User: What are the target and the starting design, and how do they fit together?

Reply: The target is a TPR repeat protein from Gammaproteobacteria: MTLSPKFIKTSLIVSMLFLSGCFASAPTKENVEANVQSKVIEIPDEAAKAYKKAITHMNHQQWSQAKSLLVNMTQDYPQLSGPFANLGVIASQQEQWDEAVAYLQKAIEKKPNNVKALNQLGWVYRQQGQFERAEQQYLKAIDADKDYAASYRNIGILYDIYMGNLAKASEHYQTYQSLQSEPDRQVAGWIVDINRRANVETQIAGDSQ

The starting design is a 71-residue minibinder: MIEVHKRALEEVKTSGSPAAVVRELVEKLKEDLPTLARAFAAAVRESESDDELREYAIESIEGVISRMEAP

Predicted structure:
């Protein structure tokens, strides 16, 4: 009689193999493993094919077609950084700045050293007038890849045009040039312009004294 | 701010007074891009002729637009 309540409690312990029900809802785990295995089996090829097709659409400015593929990829392969980064680029092209930031931040969340996403986020922040945030992203891009020339050119432009730090602009433009097999003529002209403008600033400071 | 530069570029190419065009650009830039504004103001003071100022302004404004449009 007292054992019946204990058997009911033992039954409850057997029902506490509900943890087993939680383990059986580990269909979630099995689903995850099946999804992971399925993704591993088809992700290398299928993901690469879809991604390449999306990039081709982007290169032809077919934004809707690219976006459709990339959104599907974020659902099927949520750990991949590239699809989020390229959705950020599409949003940038459409001047949807908040959307671009959200996608690019997600790309960086998935791969903190995604140099292209970091560089693009810096450019988006610059377009929003958030120059200190832009600087931070460009510096992270440089830290992620010291040889990614675009980051030096872009932070150089930020200092040159928007922040007015001509010394830092010159420094980063010169680093950009050191990574070229031949000097970039356009950037060489920008350096000449910076030197002229730096001389103006020196004269203004001297005149004010 | 890129549109301000684009308008100044088209106007300075043909203006009878490139100094007036560049001074107007300086006024539009001075709050947001003061280092650029000071450089343009110096060019107005230091140029020896309208042709010299026009040539500088065209090259400089085109260079600014190019930097603003860089991907």
């Amino acid at each position: 009689m007292t054992l019946s309540p204990k058997f009911i409690k033992t039954s409850l312990i057997v029902s506490m193999l509900f943890l087993s029900g939680c383990f059986a809802s580990a269909p979630t785990k099995e689903n995850v493993e099946a999804n992971v295995q399925s993704k591993v089996i088809e992700i290398p090829d299928e993901a690469a094919k879809a991604y390449k097709k999306a990039i081709t659409h982007m290169n032809h400015q077919q934004w809707s077609q690219a976006k459709s593929l990339l959104v599907n990829m974020t659902q099927d392969y949520p750990q991949l950084s590239g699809p989020f980064a390229n959705l950020g680029v599409i949003a940038s092209q459409q001047e949807q700045w908040d959307e671009a930031v959200a996608y690019l931040q997600k790309a960086i969340e998935k791969k903190p050293n995604n140099v292209k996403a970091l560089n693009q986020l810096g450019w988006v922040y610059r377009q929003q007038g958030q120059f200190e945030r832009a600087e931070q992203q460009y510096l992270k891009a440089i830290d992620a890849d010291k040889d990614y020339a675009a980051s030096y050119r872009n932070i150089g432009i930020l200092y040159d045009i928007y922040m007015g730090n001509l010394a830092k602009a010159s420094e980063h433009y010169q680093t950009y040039q050191s990574l070229q097999s031949e000097p970039d003529r356009q950037v060489a002209g920008w350096i000449v312009d910076i030197n002229r403008r730096a001389n103006v600033e020196t004269q203004i400071a001297g005149d004010s004294q | 701010m890129i549109e301000v530069h684009k308008r100044a570029l088209e106007e300075v190419k043909t203006s009878g007074s490139p100094a007036a065009v560049v001074r107007e650009l300086v006024e539009k830039l001075k709050e947001d891009l003061p280092t650029l504004a000071r450089a343009f103001a110096a060019a107005v003071r230091e140029s020896e002729s309208d042709d010299e100022l026009r040539e500088y302004a065209i090259e400089s404004i085109e260079g600014v637009i190019s930097r603003m449009e860089a991907p």

All structures and binding outcomes here are computed from modelled complexes, not measured. The binder's third helix lies against target Arg197, Val200, Glu201 and Ile204. Its fourth helix meets target Asp160, Ile161, Trp190 and Asp193, and its tail reaches target Trp123. Residues numbered above 71 are always the target's; the rest are the binder's unless stated. The template is the best design so far, initially this one.

User: The first variant has aspartate in place of Gly63, which grazes Trp190, and histidine in place of Pro71, which grazes Trp123, Arg153 and Asn154. Can it out-bind the template?

Reply: No, it is predicted to fall short. Asp63 rests on Trp190, while His71 rests on Trp123 and makes backbone hydrogen bonds with Arg153 and Asn154. These added contacts don't explain the loss.

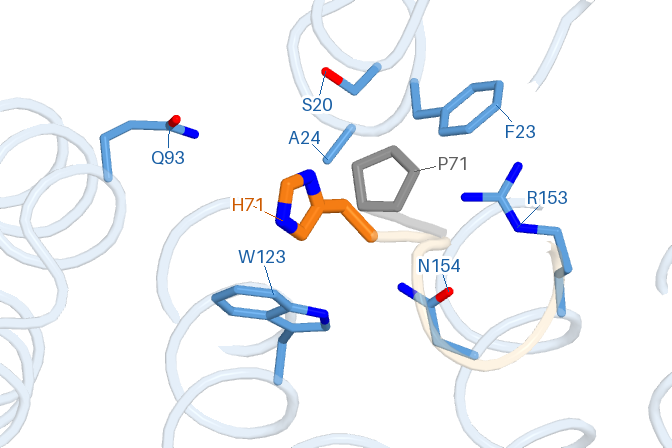
Histidine in place of Pro71 near target Trp123, Arg153 and Asn154, with the old side chain gray (overlaid on the new pose), the new one orange and target residues blue. Only one of the repeated predictions is pictured each time, with dashes for its possible hydrogen bonds; the text goes by what most predictions agree on, which may be fewer bonds.

User: What is the net effect of aspartate in place of Ser17, which has no stable target contact, and valine in place of Leu36, which touches Ile161 and Arg197?

Reply: Essentially no net effect is predicted, so the template stays. Asp17 makes no lasting contact, and the shorter Val36 keeps only Ile161. A new hydrogen bond from Thr35 to Arg197 may compensate.

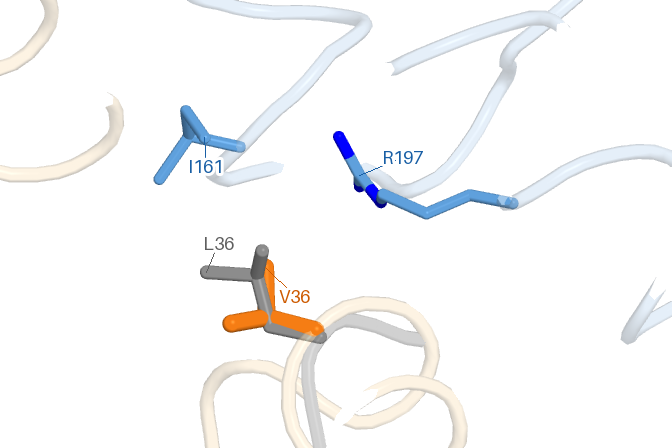
Valine in place of Leu36, with target Ile161 and Arg197.

User: Arg67 forms salt bridges with Asp160 and Asp193 and lies against Ile157, Ile161 and Trp190. Met68 touches Ile161 and Tyr162 and has a backbone hydrogen bond with Arg126, as Ala70 does with Trp123. Is histidine in place of Arg67, with glutamate in place of both Met68 and Ala70, likely to be harmful?

Reply: Yes, likely very harmful: no reliable pose emerges. Removing a positive charge and adding negative ones near the target's aspartates is a plausible cause.

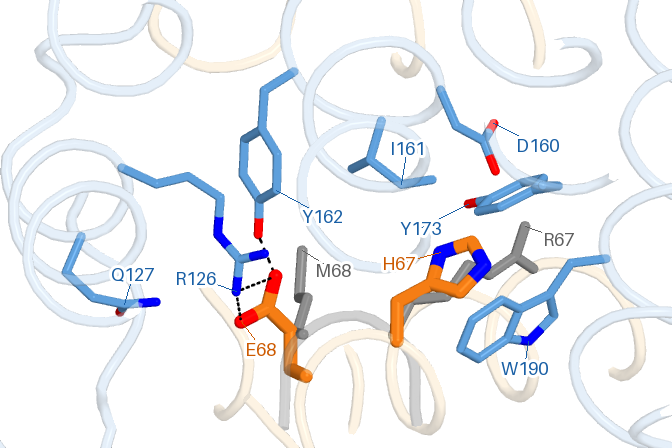
Histidine in place of Arg67 and glutamate in place of Met68, with target Arg126, Asp160, Ile161 and Tyr162.

User: Explain what isoleucine in place of that same Met68 and glutamine in place of the lightly touching Pro71 do to binding.

Reply: They are predicted to enhance it, and this variant becomes the template. Ile68 keeps the backbone bond to Arg126 but leaves Ile161 and Tyr162. Gln71 lies on Trp123, hydrogen-bonds to Gln120 and makes a backbone bond with Arg153. Elsewhere, Thr35 bonds to Arg197, and Ser66 switches from Gln186 to Trp190. A better-anchored tail may help, though neither mutation is tested alone.

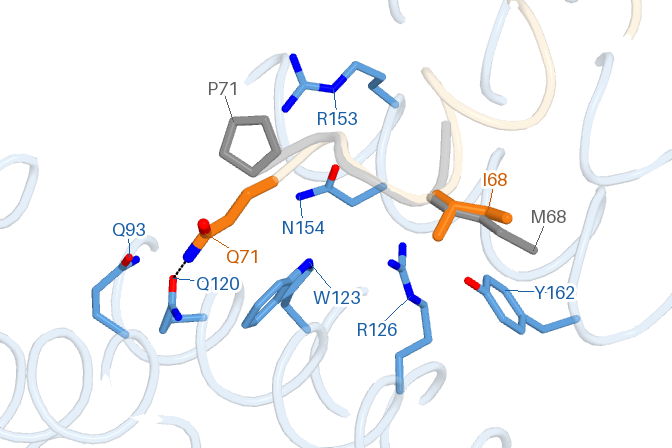
Glutamine in place of Pro71 and isoleucine in place of Met68, with target Gln120, Trp123, Arg126 and Arg153.

User: Suppose the template acquires lysine in place of Arg7, which has no lasting contact, isoleucine in place of Val64, which skims Ile161, and proline in place of that Gln71. Which way would binding move?

Reply: Sharply downward, most likely. Lys7 stays uninvolved and Ile64 settles against Ile161, but Pro71 loses glutamine's hydrogen bonds, and Ala70 loses its bond to Trp123. Proline, rigid and unable to donate hydrogen bonds, may loosen the tail.

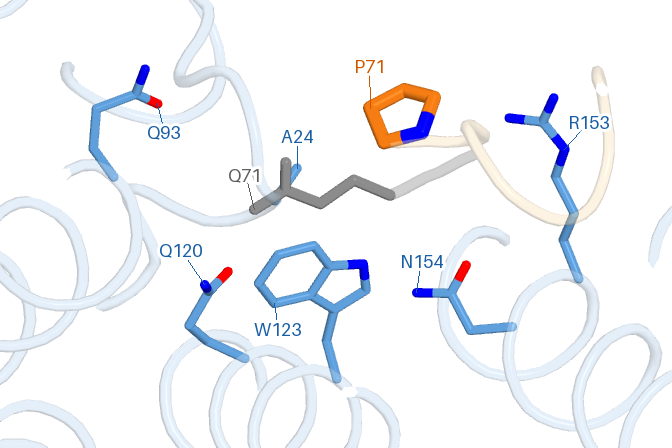
Proline in place of Gln71, with target Gln120, Trp123 and Arg153.

User: Briefly, what is the expected effect of proline in place of Ala39, which touches Arg197, and alanine in place of Ser66, which hydrogen-bonds to Trp190?

Reply: They are expected to diminish binding. Pro39 still touches Arg197, but Ala66 cannot make serine's bond, and the binder shifts. Proline may distort the third helix.

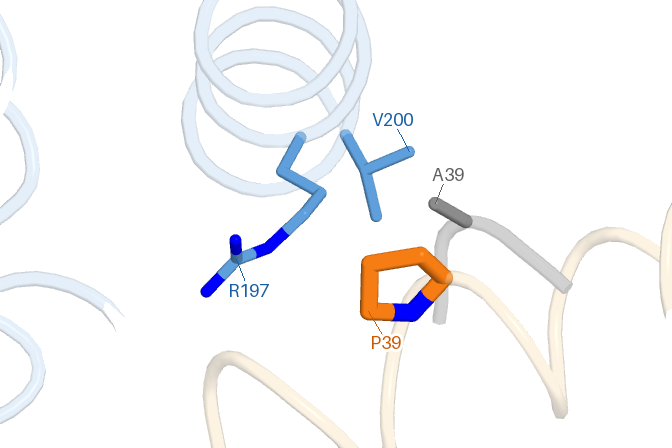
Proline in place of Ala39, with target Arg197 and Val200.

User: Can a variant with alanine in place of Glu46, which brushes Arg196, and histidine in place of the salt-bridging Arg67 out-bind the template?

Reply: No, it falls far short in the prediction, with no dependable pose. Histidine, shorter and mostly uncharged, probably cannot bridge Asp160 and Asp193.

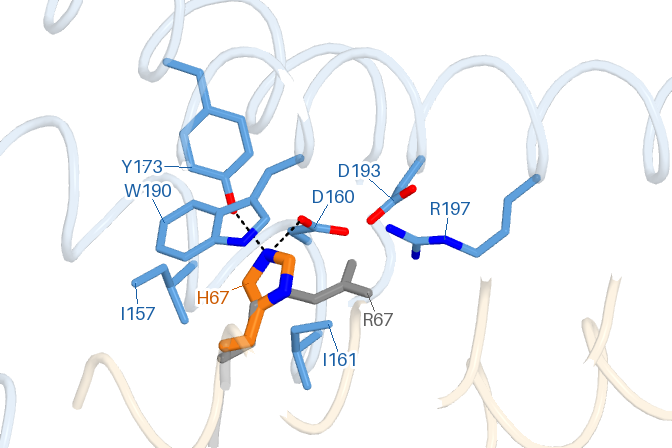
Histidine in place of Arg67, with target Asp160, Trp190 and Asp193.

User: Asp32 skims Ile161, Arg38 pairs with Glu201 and touches Ile204, and Ile68 has its backbone bond to Arg126. What is the net effect of threonine in place of Asp32, tyrosine in place of Arg38 and methionine in place of Ile68?

Reply: A large predicted loss. The pose shifts, Thr32 has no stable contact, and Tyr38 lies on Val200. Met68 regains Ile161, but that apparently cannot offset the missing salt bridge to Glu201.

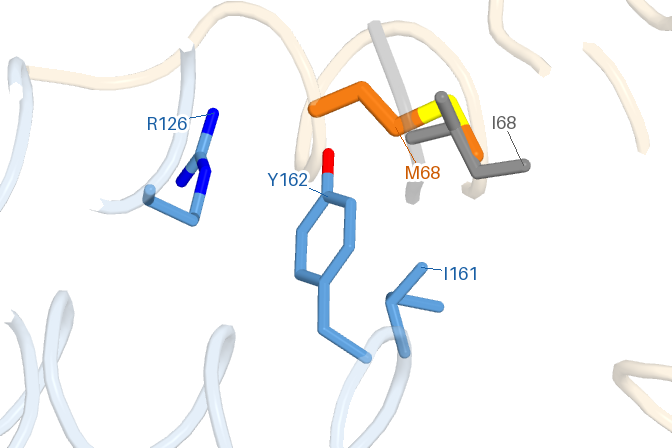
Methionine in place of Ile68, with target Arg126, Ile161 and Tyr162.

User: Is lysine in place of Arg67, between the aspartates, likely to be harmful alongside valine in place of Gln71, which bonds to Gln120 and Arg153?

Reply: Yes, likely very harmful, even though Lys67 keeps the salt bridges. Val71 touches Trp123 and target Met16 but loses the hydrogen bonds. The cause could be that loss, lysine's lack of arginine's broad, flat head, or both.

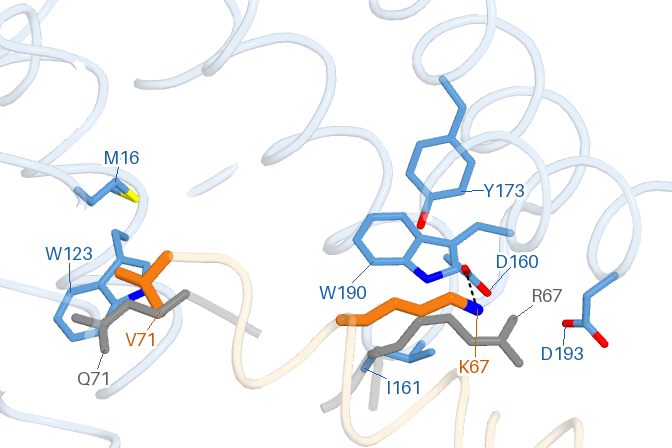
Lysine in place of Arg67 and valine in place of Gln71, with target Met16, Trp123, Asp160 and Asp193.

User: Arg38 pairs with Glu201, while Ala43 and Glu46 just brush Arg196. Explain what glutamine in place of Arg38, leucine in place of Ala43 and threonine in place of Glu46 do.

Reply: They severely impair predicted binding. The binder shifts, Gln38 and Leu43 find no stable partner, and Thr46 only skims Val200. Again, losing the positive charge opposite Glu201 is a likely contributor.

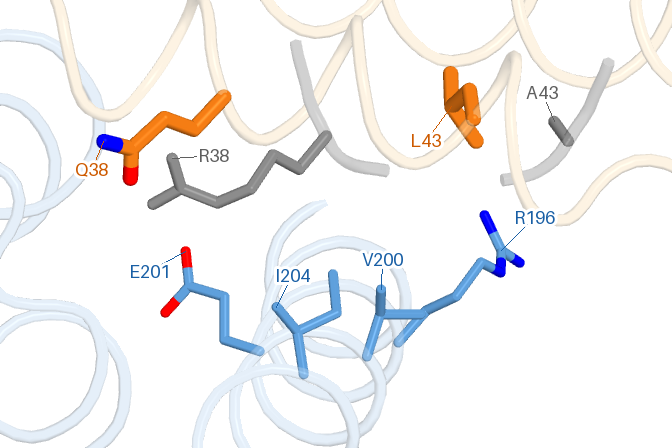
Glutamine in place of Arg38 and leucine in place of Ala43, with target Arg196, Val200 and Glu201.

User: Suppose we put glutamine in place of Glu46, near Arg196, valine in place of Gly63, near Trp190, and isoleucine in place of Gln71, on Trp123. Where would binding go?

Reply: Steeply downward, most likely, and no trustworthy pose remains. Valine might crowd Trp190, and isoleucine lacks glutamine's polar tip, but the cause is unresolved.

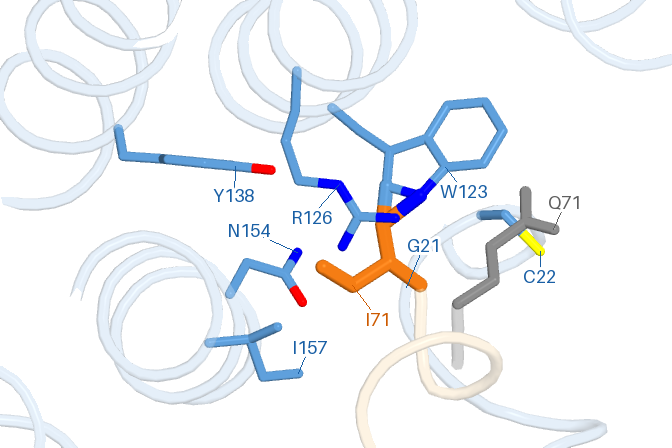
Isoleucine in place of Gln71, with target Trp123, Arg126 and Asn154.

User: What should I expect from leucine in place of both Arg38, Glu201's partner, and Glu46, beside Arg196, plus glycine in place of the aspartate-bridging Arg67?

Reply: Greatly diminished binding is expected. The pose shifts, Leu38 loses contact, Leu46 touches Gln203, and Gly67 only grazes its surroundings. Glu59 gains a salt bridge with Arg196, apparently too little to replace those of the arginines.

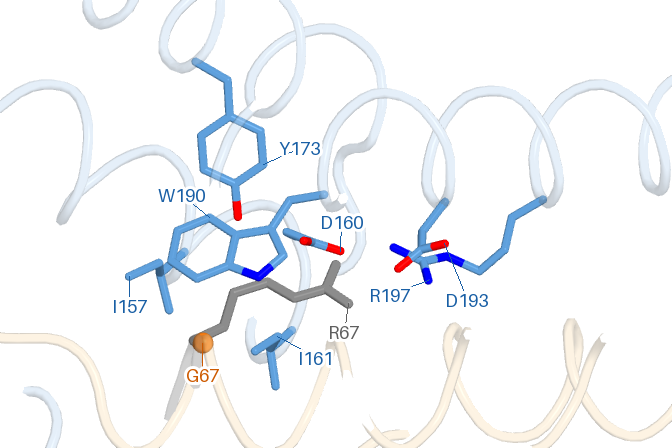
Glycine in place of Arg67, with target Asp160, Ile161, Trp190 and Asp193.

User: Take asparagine in place of Leu33, which touches Ile161, glycine in place of Ala39, against Arg197, and lysine in place of Glu62, which has no stable contact. Can this variant out-bind the template?

Reply: Yes, it is predicted to, and it becomes the template. Asn33 hydrogen-bonds to Ile161's backbone, Gly39 makes a backbone bond with Arg196, and Lys62 stays uninvolved. Met1 and Leu36 also gain contact with Ile161. Glycine may let the helix sit closer, though the credit cannot be divided.

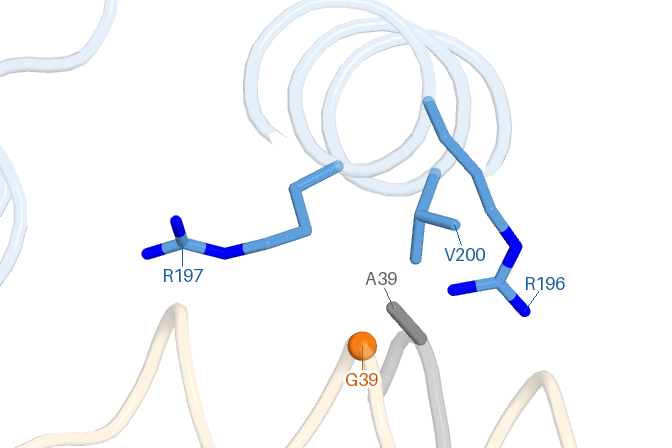
Glycine in place of Ala39, with target Arg196, Arg197 and Val200.

User: Leu36 touches Ile161 and Arg197, Arg67 still bridges the aspartates, and Gln71 now just rests on Trp123. What is the net effect of isoleucine in place of Leu36, tryptophan in place of Arg67 and asparagine in place of Gln71?

Reply: A large predicted loss, with no credible pose. Bulky, uncharged tryptophan is the likeliest cause, since it cannot form salt bridges.

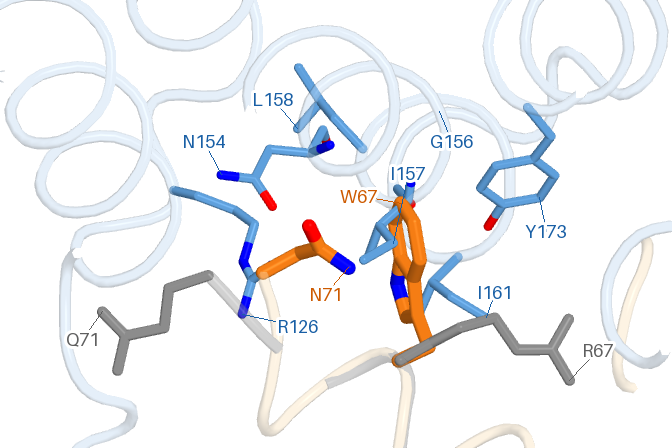
Tryptophan in place of Arg67 and asparagine in place of Gln71, overlaid on the template's pose, with target Asn154, Ile157 and Ile161.

User: Is alanine in place of both Glu10, which has no lasting contact, and Ser66, bonded to Trp190, likely to be harmful with lysine in place of Gln71, on Trp123?

Reply: No, likely neutral, so the template stays. Ala10 is uninvolved and Ala66 loses the bond. Lys71 lies on Trp123 and makes a backbone bond with Arg153. Serine's bond seems dispensable, which points to Pro39 in the earlier loss involving Ala66.

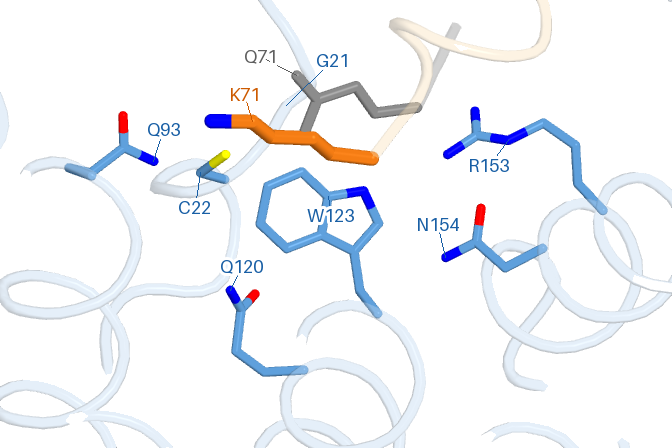
Lysine in place of Gln71, with target Gln120, Trp123 and Arg153.

User: Which design is best overall?

Reply: The current template, carrying Asn33, Gly39, Lys62, Ile68 and Gln71: MIEVHKRALEEVKTSGSPAAVVRELVEKLKEDNPTLARGFAAAVRESESDDELREYAIESIKGVISRIEAQ

It is predicted to bind far better than the start, with a confidently modelled interface.

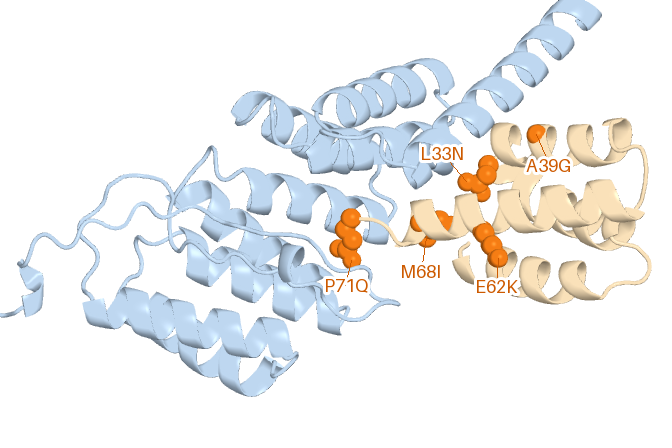
The final complex, with the target pale blue, the binder pale orange and side chains that differ from the start as orange spheres.

User: What does this target want from a binder?

Reply: The predictions favor arginine at binder position 67, bridging Asp160 and Asp193, and at 38, facing Glu201. Every variant replacing either fares far worse, though always alongside other mutations. They also favor a long side chain with a polar tip at 71, glutamine or lysine, against Trp123.

In the best model, Leu36 and Ala42 supply nonpolar contact with Ile161 and Val200, Asn33 and Thr35 supply hydrogen bonds, Gly39 and Glu46 engage Arg196, and Ile68's backbone holds Arg126. The predictions discourage proline at 39, proline or branched nonpolar residues at 71, and probably acidic residues near the target's aspartates.